Editing a minibinder against Cas2

The target is the bacterial CRISPR-associated endoribonuclease Cas2.

Target sequence: MSVEKTPNLILVYDIVDDRKRTKIADVCLDYGLDRIQYSAFVGWLIPAKQQELFTKIRRILGKSPGNVQLLPICADDWKKRRVIDQPDKG

Starting binder, a 90-residue minibinder: DRRDLLSPKNRRIAERLLAKGQAAIRRGSAKHVAFAADELAIVIGRAKSDEERSVVREMLAEVRREYERSGVRASREDAARLRRFFAAAD

Predicted starting complex, target first:
Amino acid sequence: MSVEKTPNLILVYDIVDDRKRTKIADVCLDYGLDRIQYSAFVGWLIPAKQQELFTKIRRILGKSPGNVQLLPICADDWKKRRVIDQPDKG
Amino acid sequence: DRRDLLSPKNRRIAERLLAKGQAAIRRGSAKHVAFAADELAIVIGRAKSDEERSVVREMLAEVRREYERSGVRASREDAARLRRFFAAAD
């Protein structure tokens, strides 16, 4: 059983450019984040790494249209999150 | 074991993604299969050698074969995404 830390951040974005969206997902994988929606990731990073991550994303996005938010969260709120996840019926 | 051809970091990432894809298939979630497939395609794109790409392509192809055997149903949107992401295994 892996010792995984409870997430302390949510990263959400809405970006028009497909290539830049893929590069942002690639950076998230490199930082060990887990995808929870097509444009949302969660994970645990110390504050310095959160800043580093956001700076890299800013550089990738540059002047392209889009919205990116990094939301610090506490472990208790993550654990109390409510989830609805209903599989497609086809 | 061909997975020894991957860097340690990329091996950990790819094996975790394979496991997530397989778990998503078991619980019937085409959306989460698509998450794993997209992320495996990203790992394919970052591979530094033809040998590493081939290993990750085979991991993605394994998810595709298991998904296709599973009968898991997908929304039109998720099905289109899966077709796009699985193409990286070709």

All structures and binding effects described here come from computation, not measurement.

In round 1, when I42M is introduced into the starting design, predicted binding declines. The binder's Ile42, in helix 2, rests against Thr22, Asp26 and Leu29 of a target helix. Methionine keeps Asp26 and Leu29 but trades Thr22 for Ala25, and the binder's Ala34 loses its contact with the target's Tyr38. The compact, branched isoleucine probably fits this surface better than a long, flexible chain. The starting design remains the running best.

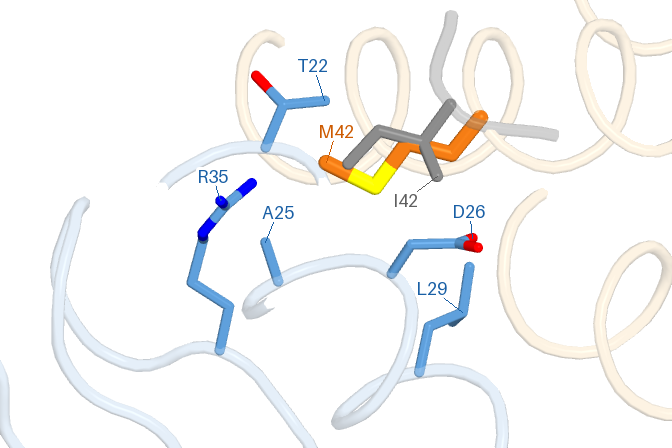
The I42M edit near target Thr22, Ala25, Asp26 and Leu29, with the old side chain in gray, the new one in orange and target residues in blue. Here and below, any dashes link polar atoms that lie close in one sampled model; a bond that most other predictions lack is treated as absent in the text.

If the binder is edited by H32F, as in round 2, it is expected to bind the target more strongly. His32, in the binder's helix 2, only grazes the target's Asp85, whereas phenylalanine lies against Ile36 on a target strand. A nonpolar ring suits an aliphatic partner, and covering that hydrophobic surface is the likely source of the gain. H32F is carried into the running best.

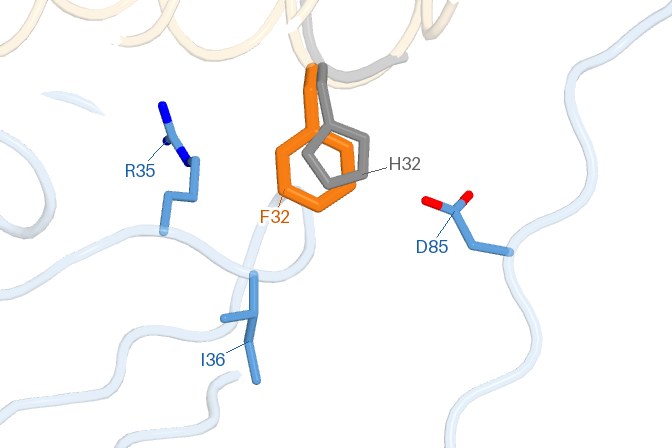
The H32F edit with target Arg35, Ile36 and Asp85.

Applied in round 3, A74Q is predicted to be roughly neutral for binding. Ala74 sits in a binder loop and brushes the target's Asp88 and Gly90, and the longer glutamine still only brushes Asp88. Elsewhere, the binder's Lys31 gains a hydrogen bond to the target's Gln37, with no evident benefit. Position 74 seems too peripheral for the extra length to matter, and the edit is not kept.

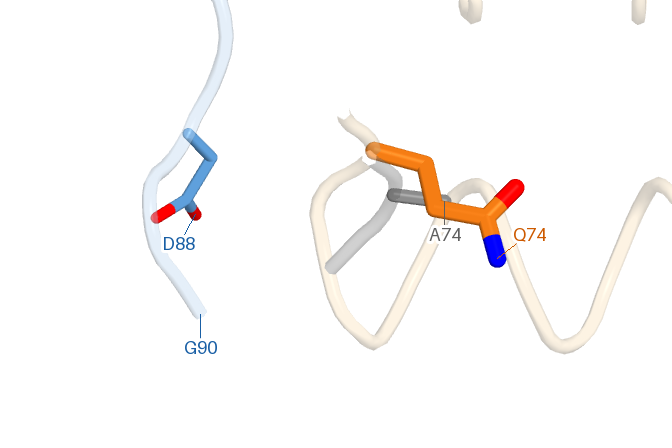
The A74Q edit with target Asp88 and Gly90.

When round 4 introduces K9N/I13M into the running best, modelled binding falls sharply. Both positions lie in the binder's helix 1. Lys9 lies against the target's Asp30 and forms a salt bridge with it, while the shorter, uncharged asparagine makes no lasting contact. Met13 touches the target's Leu29 much as Ile13 does. The binder's Arg46 also loses a hydrogen bond to the backbone of target Asp26. The missing charge pair is a plausible cause, but the edits are not tested separately. Both are dropped.

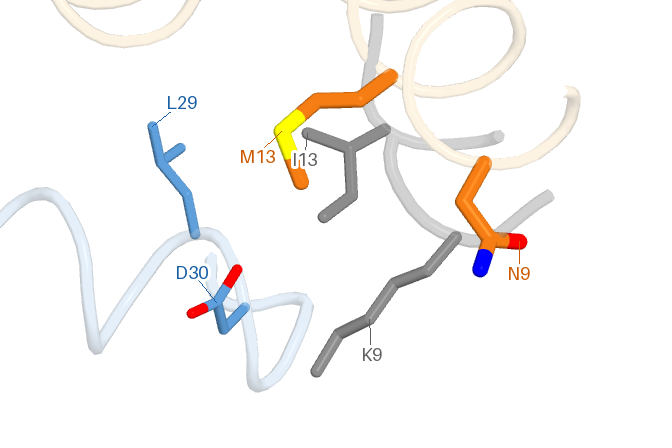
The K9N/I13M edits with target Leu29 and Asp30.

With K31I in round 5, the binder is expected to bind much less strongly. Lys31, in the binder's helix 2, leans on the target's Tyr38, and isoleucine does so too. Arg46 again loses its hydrogen bond to the target's Asp26 backbone, but the contacts do not readily explain so large a drop. The running best keeps its lysine.

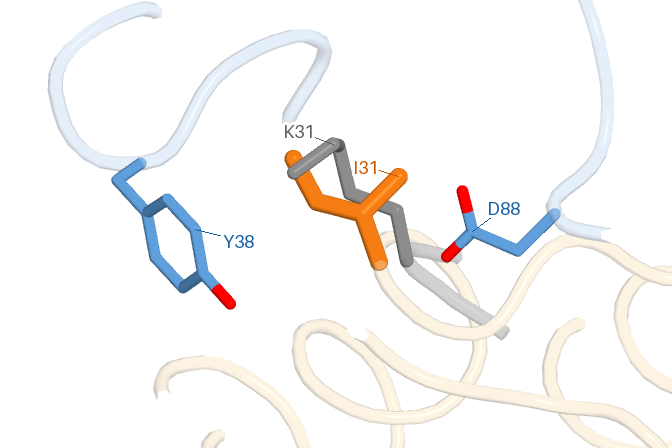
The K31I edit with target Tyr38 and Asp88.

Round 6 applies K31M, which is predicted to be detrimental to binding, though less so than K31I. Methionine also preserves the contact with the target's Tyr38, and the same Arg46 hydrogen bond disappears. Both replacements remove a positive charge, which suggests that lysine supplies more than a nonpolar stem. Methionine may cost less because it is unbranched, like lysine, and better suited to a helix than isoleucine. Lys31 stays.

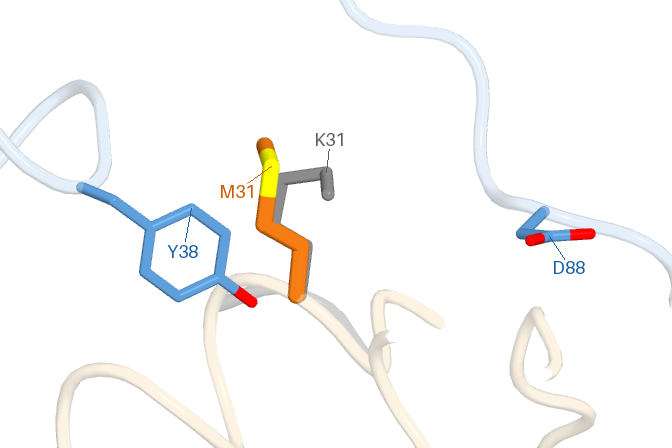
The K31M edit with target Tyr38 and Asp88.

When R81Y enters the running best in round 7, computed binding improves. Arg81, in the binder's helix 4, rests on Tyr38 in a target loop, and the new tyrosine has the same partner. The difference therefore probably lies in the quality of the contact: a rigid aromatic ring offers a broad face to another ring and gives up less freedom on binding than arginine does. R81Y is retained alongside H32F.

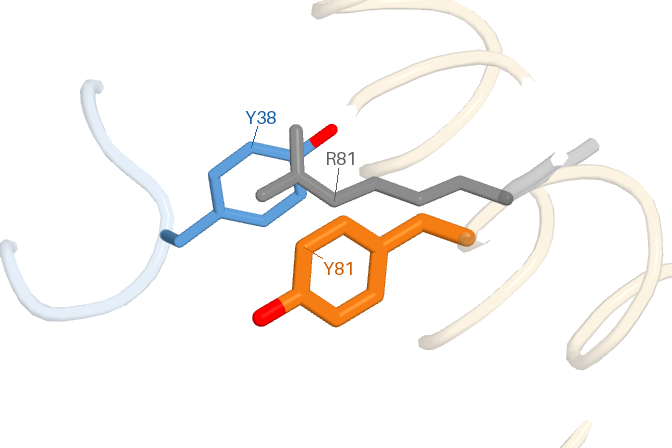
The R81Y edit with target Tyr38.

Edited by A34S in round 8, the binder is expected to bind about as strongly as before. Ala34, in its helix 2, makes a nonpolar contact with the target's Tyr38, and serine replaces this with a hydrogen bond to the same residue. A hydroxyl must give up water to form such a bond, so the exchange may bring little net gain. Alanine is kept.

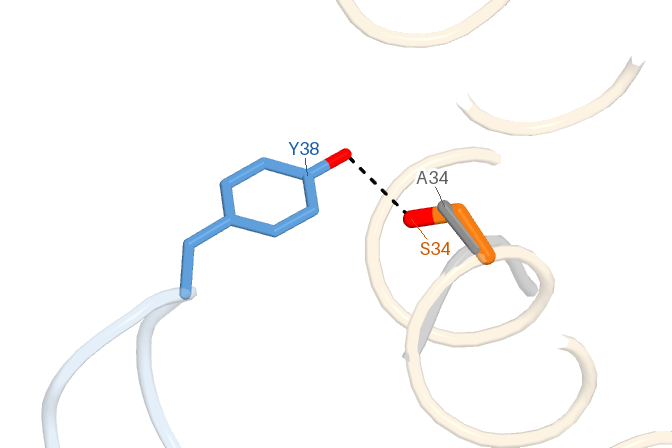
The A34S edit with target Tyr38.

Applied together in round 9, D38L/E39D are predicted to benefit binding. In the running best, the binder's Asp38 and Glu39, both in helix 2, form salt bridges with the target's Arg35. Leu38 gives up its bridge and instead nestles against the target's Arg35 and Tyr38. Asp39 keeps the charge pair and the contact with target Leu29, although it no longer lies along Arg35 as glutamate does.

The surrounding contacts shift too. The binder's Lys20, Arg46 and Phe85 settle against the target's Asp34, Asp26 and Tyr38, respectively. Meanwhile binder Lys31 and Ala34 ease away from Tyr38, and Ile42 from target Ala25. One reading is that a single carboxylate satisfies the arginine's charge, leaving leucine to cover its nonpolar stem and the nearby ring. The gain belongs to the pair, and both edits join the running best.

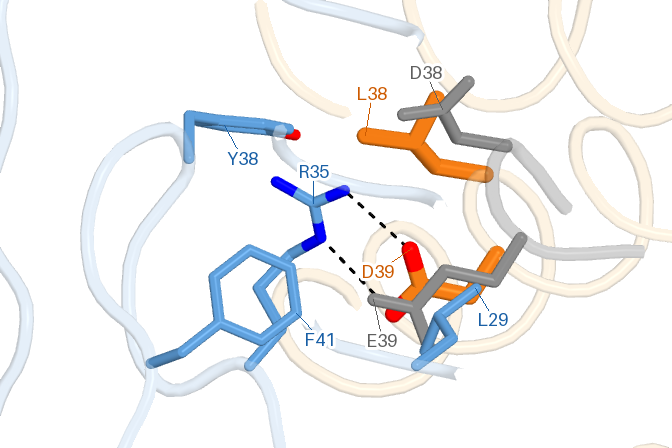
The D38L/E39D edits with target Leu29, Arg35, Tyr38 and Phe41.

When round 10 introduces I13E/F35Y, predicted binding declines steeply. The binder's Ile13 rests on the target's Leu29, whereas glutamate only skims Leu29 and Asp30. Tyr35, like Phe35, spans the target from Arg35 through Tyr38. Binder Lys9 and Lys20 gain hydrogen bonds to the target backbone, but Lys20, Phe32 and Arg46 lose their close fit against target Asp34, Ile36 and Asp26. A carboxylate beside a leucine and an aspartate is a likely liability, though the added hydroxyl at position 35 may share the blame. Neither edit is kept.

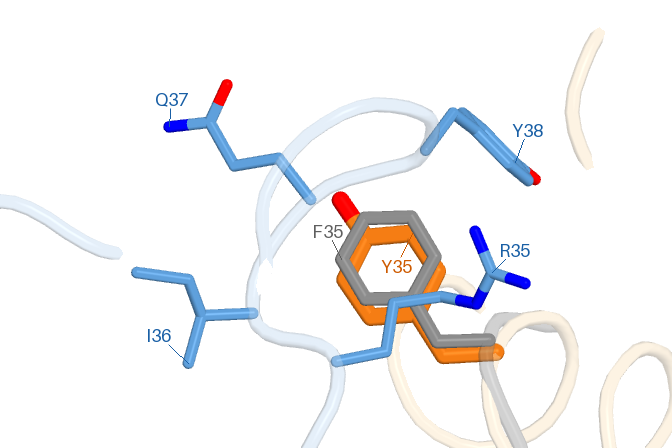
The F35Y edit with target Arg35, Ile36, Gln37 and Tyr38.

If the running best is edited by A34H/F85Y, as in round 11, it is expected to bind less strongly. Histidine presses on the target's Tyr38, which the binder's Ala34 now scarcely reaches. In the binder's helix 4, however, Tyr85 fails to hold the contact that Phe85 makes with Tyr38, and Tyr81 loses that ring as well. Histidine may crowd these residues out, or the new hydroxyl may be poorly accommodated. The pair is set aside.

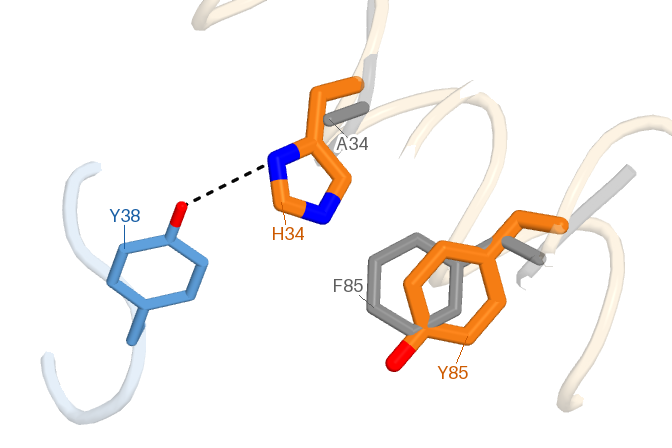
The A34H/F85Y edits with target Tyr38.

In round 12, I42S is predicted to be detrimental to binding. Serine forms a hydrogen bond with the target's Asp26 but gives up the isoleucine's fit against Thr22, Asp26 and Leu29. The binder's Lys9 also sits less closely against target Asp30. Serine and methionine both lose Thr22, which suggests that this site rewards the shape of isoleucine as well as its nonpolar character. Ile42 stays.

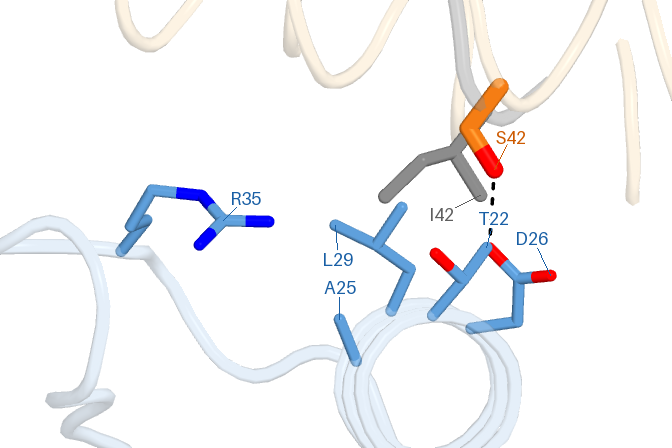
The I42S edit with target Thr22, Ala25, Asp26 and Leu29.

When S75N is introduced in round 13, modelled binding holds roughly steady. Ser75, in a binder loop, lies against the target's Asp88. Asparagine keeps this contact and adds a backbone hydrogen bond. The binder's Asp78 gains a hydrogen bond to target Tyr38, while Lys9 loses some contact with target Asp30. These changes may offset one another, or each may be worth little. The running best is unchanged.

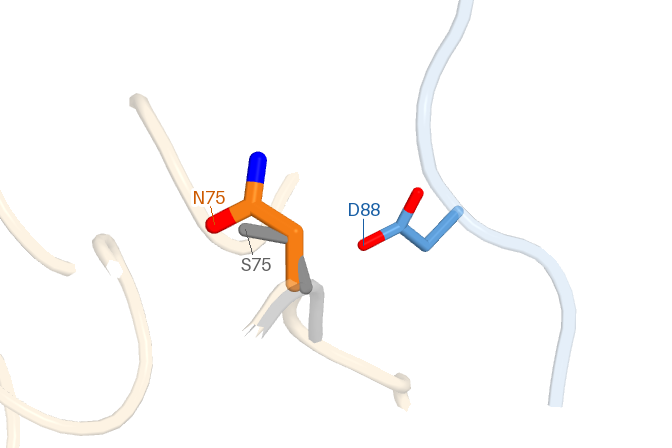
The S75N edit with target Asp88.

With S29W/A34W in round 14, the binder is expected to bind less strongly. Ser29, in a binder loop, hardly meets the target's Asp85, while tryptophan covers Asp85 and Pro87. Trp34 reaches the target's Tyr38. Yet the binder's Lys20, Phe32 and Tyr81 lose their close fit against target Asp34, Ile36 and Tyr38. The large rings apparently make their contacts at the expense of existing ones. As in round 11, a ring at position 34 coincides with Tyr81 losing its partner, although neither round isolates that edit. Both tryptophans are discarded.

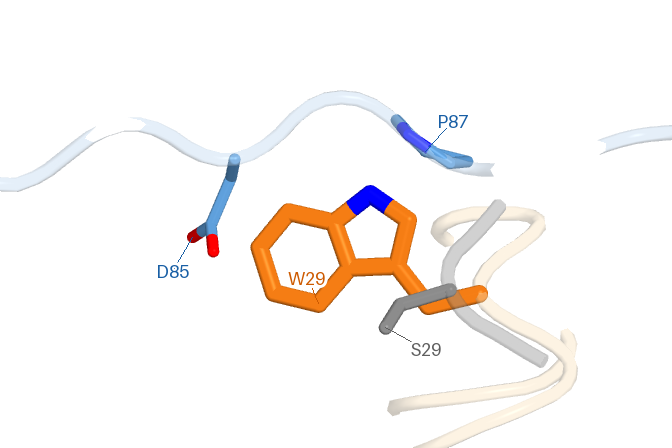
The S29W edit with target Asp85 and Pro87.

Applied in round 15, S75W is predicted to be about neutral for binding. Tryptophan rests on the target's Asp88 as serine does, and the binder's Asp78 again gains a hydrogen bond to target Tyr38. With serine, asparagine and tryptophan all faring alike, this loop position probably has room to spare and little to gain from filling it. Ser75 is kept.

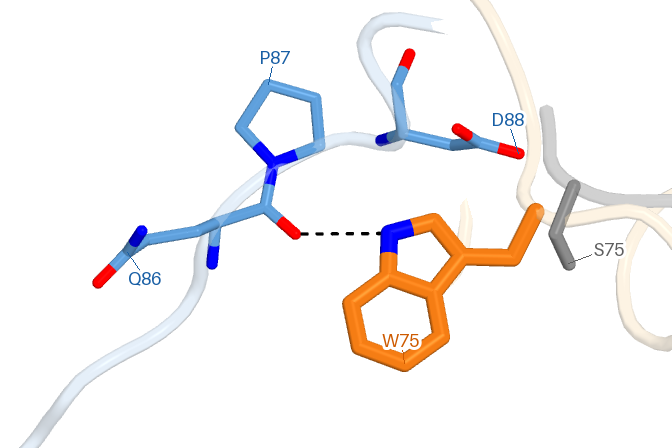
The S75W edit with target Gln86, Pro87 and Asp88.

When round 16 introduces R46K, computed binding is little changed. Arg46, in the binder's helix 2, lies against the target's Asp26 and forms salt bridges with Asp26 and Asp30. Lysine reproduces these interactions, so a positive charge on a long side chain appears to be sufficient here. The running best retains Arg46.

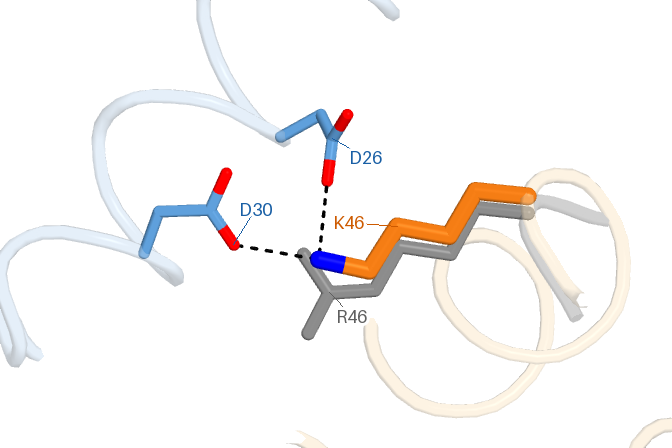
The R46K edit with target Asp26 and Asp30.

The best design overall carries H32F/D38L/E39D/R81Y. It is predicted to bind far better than the starting design, and its interface is modelled with confidence.

Final binder: DRRDLLSPKNRRIAERLLAKGQAAIRRGSAKFVAFAALDLAIVIGRAKSDEERSVVREMLAEVRREYERSGVRASREDAAYLRRFFAAAD

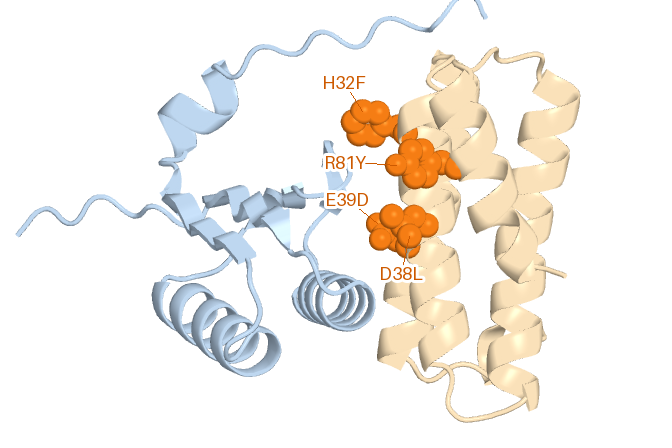
The whole final complex, with the target in pale blue, the binder in pale orange and the side chains that differ from the start as orange spheres.

Against this target, the predictions favor nonpolar and aromatic side chains around the stretch from Arg35 to Tyr38. Binder Phe35 spans it, Phe32 covers Ile36, and Leu38, Tyr81 and Phe85 gather around Tyr38. In the design with Leu38, an aspartate at binder position 39 is enough to pair with the target's Arg35. On the target helix, the predictions favor isoleucine at binder position 42 against Thr22, Asp26 and Leu29, with Ile13 also touching Leu29.

The target's acidic residues are met by long, positive side chains: Lys9 at Asp30, arginine or lysine at position 46 at Asp26 and Asp30, and Arg16 and Lys20 at Asp34, although these last two are never varied. Lysine is also favored over nonpolar replacements at binder position 31, while loop positions 74 and 75 appear tolerant and offer little.

The predictions argue against trading the fit of Ile42 for length or for a hydrogen bond. More tentatively, since the evidence comes from paired edits, they disfavor removing the charge at binder position 9, placing an acid at 13 or putting a bulky ring at 34. New contacts seem most useful when their chemistry matches the target surface and they leave the main existing ones in place.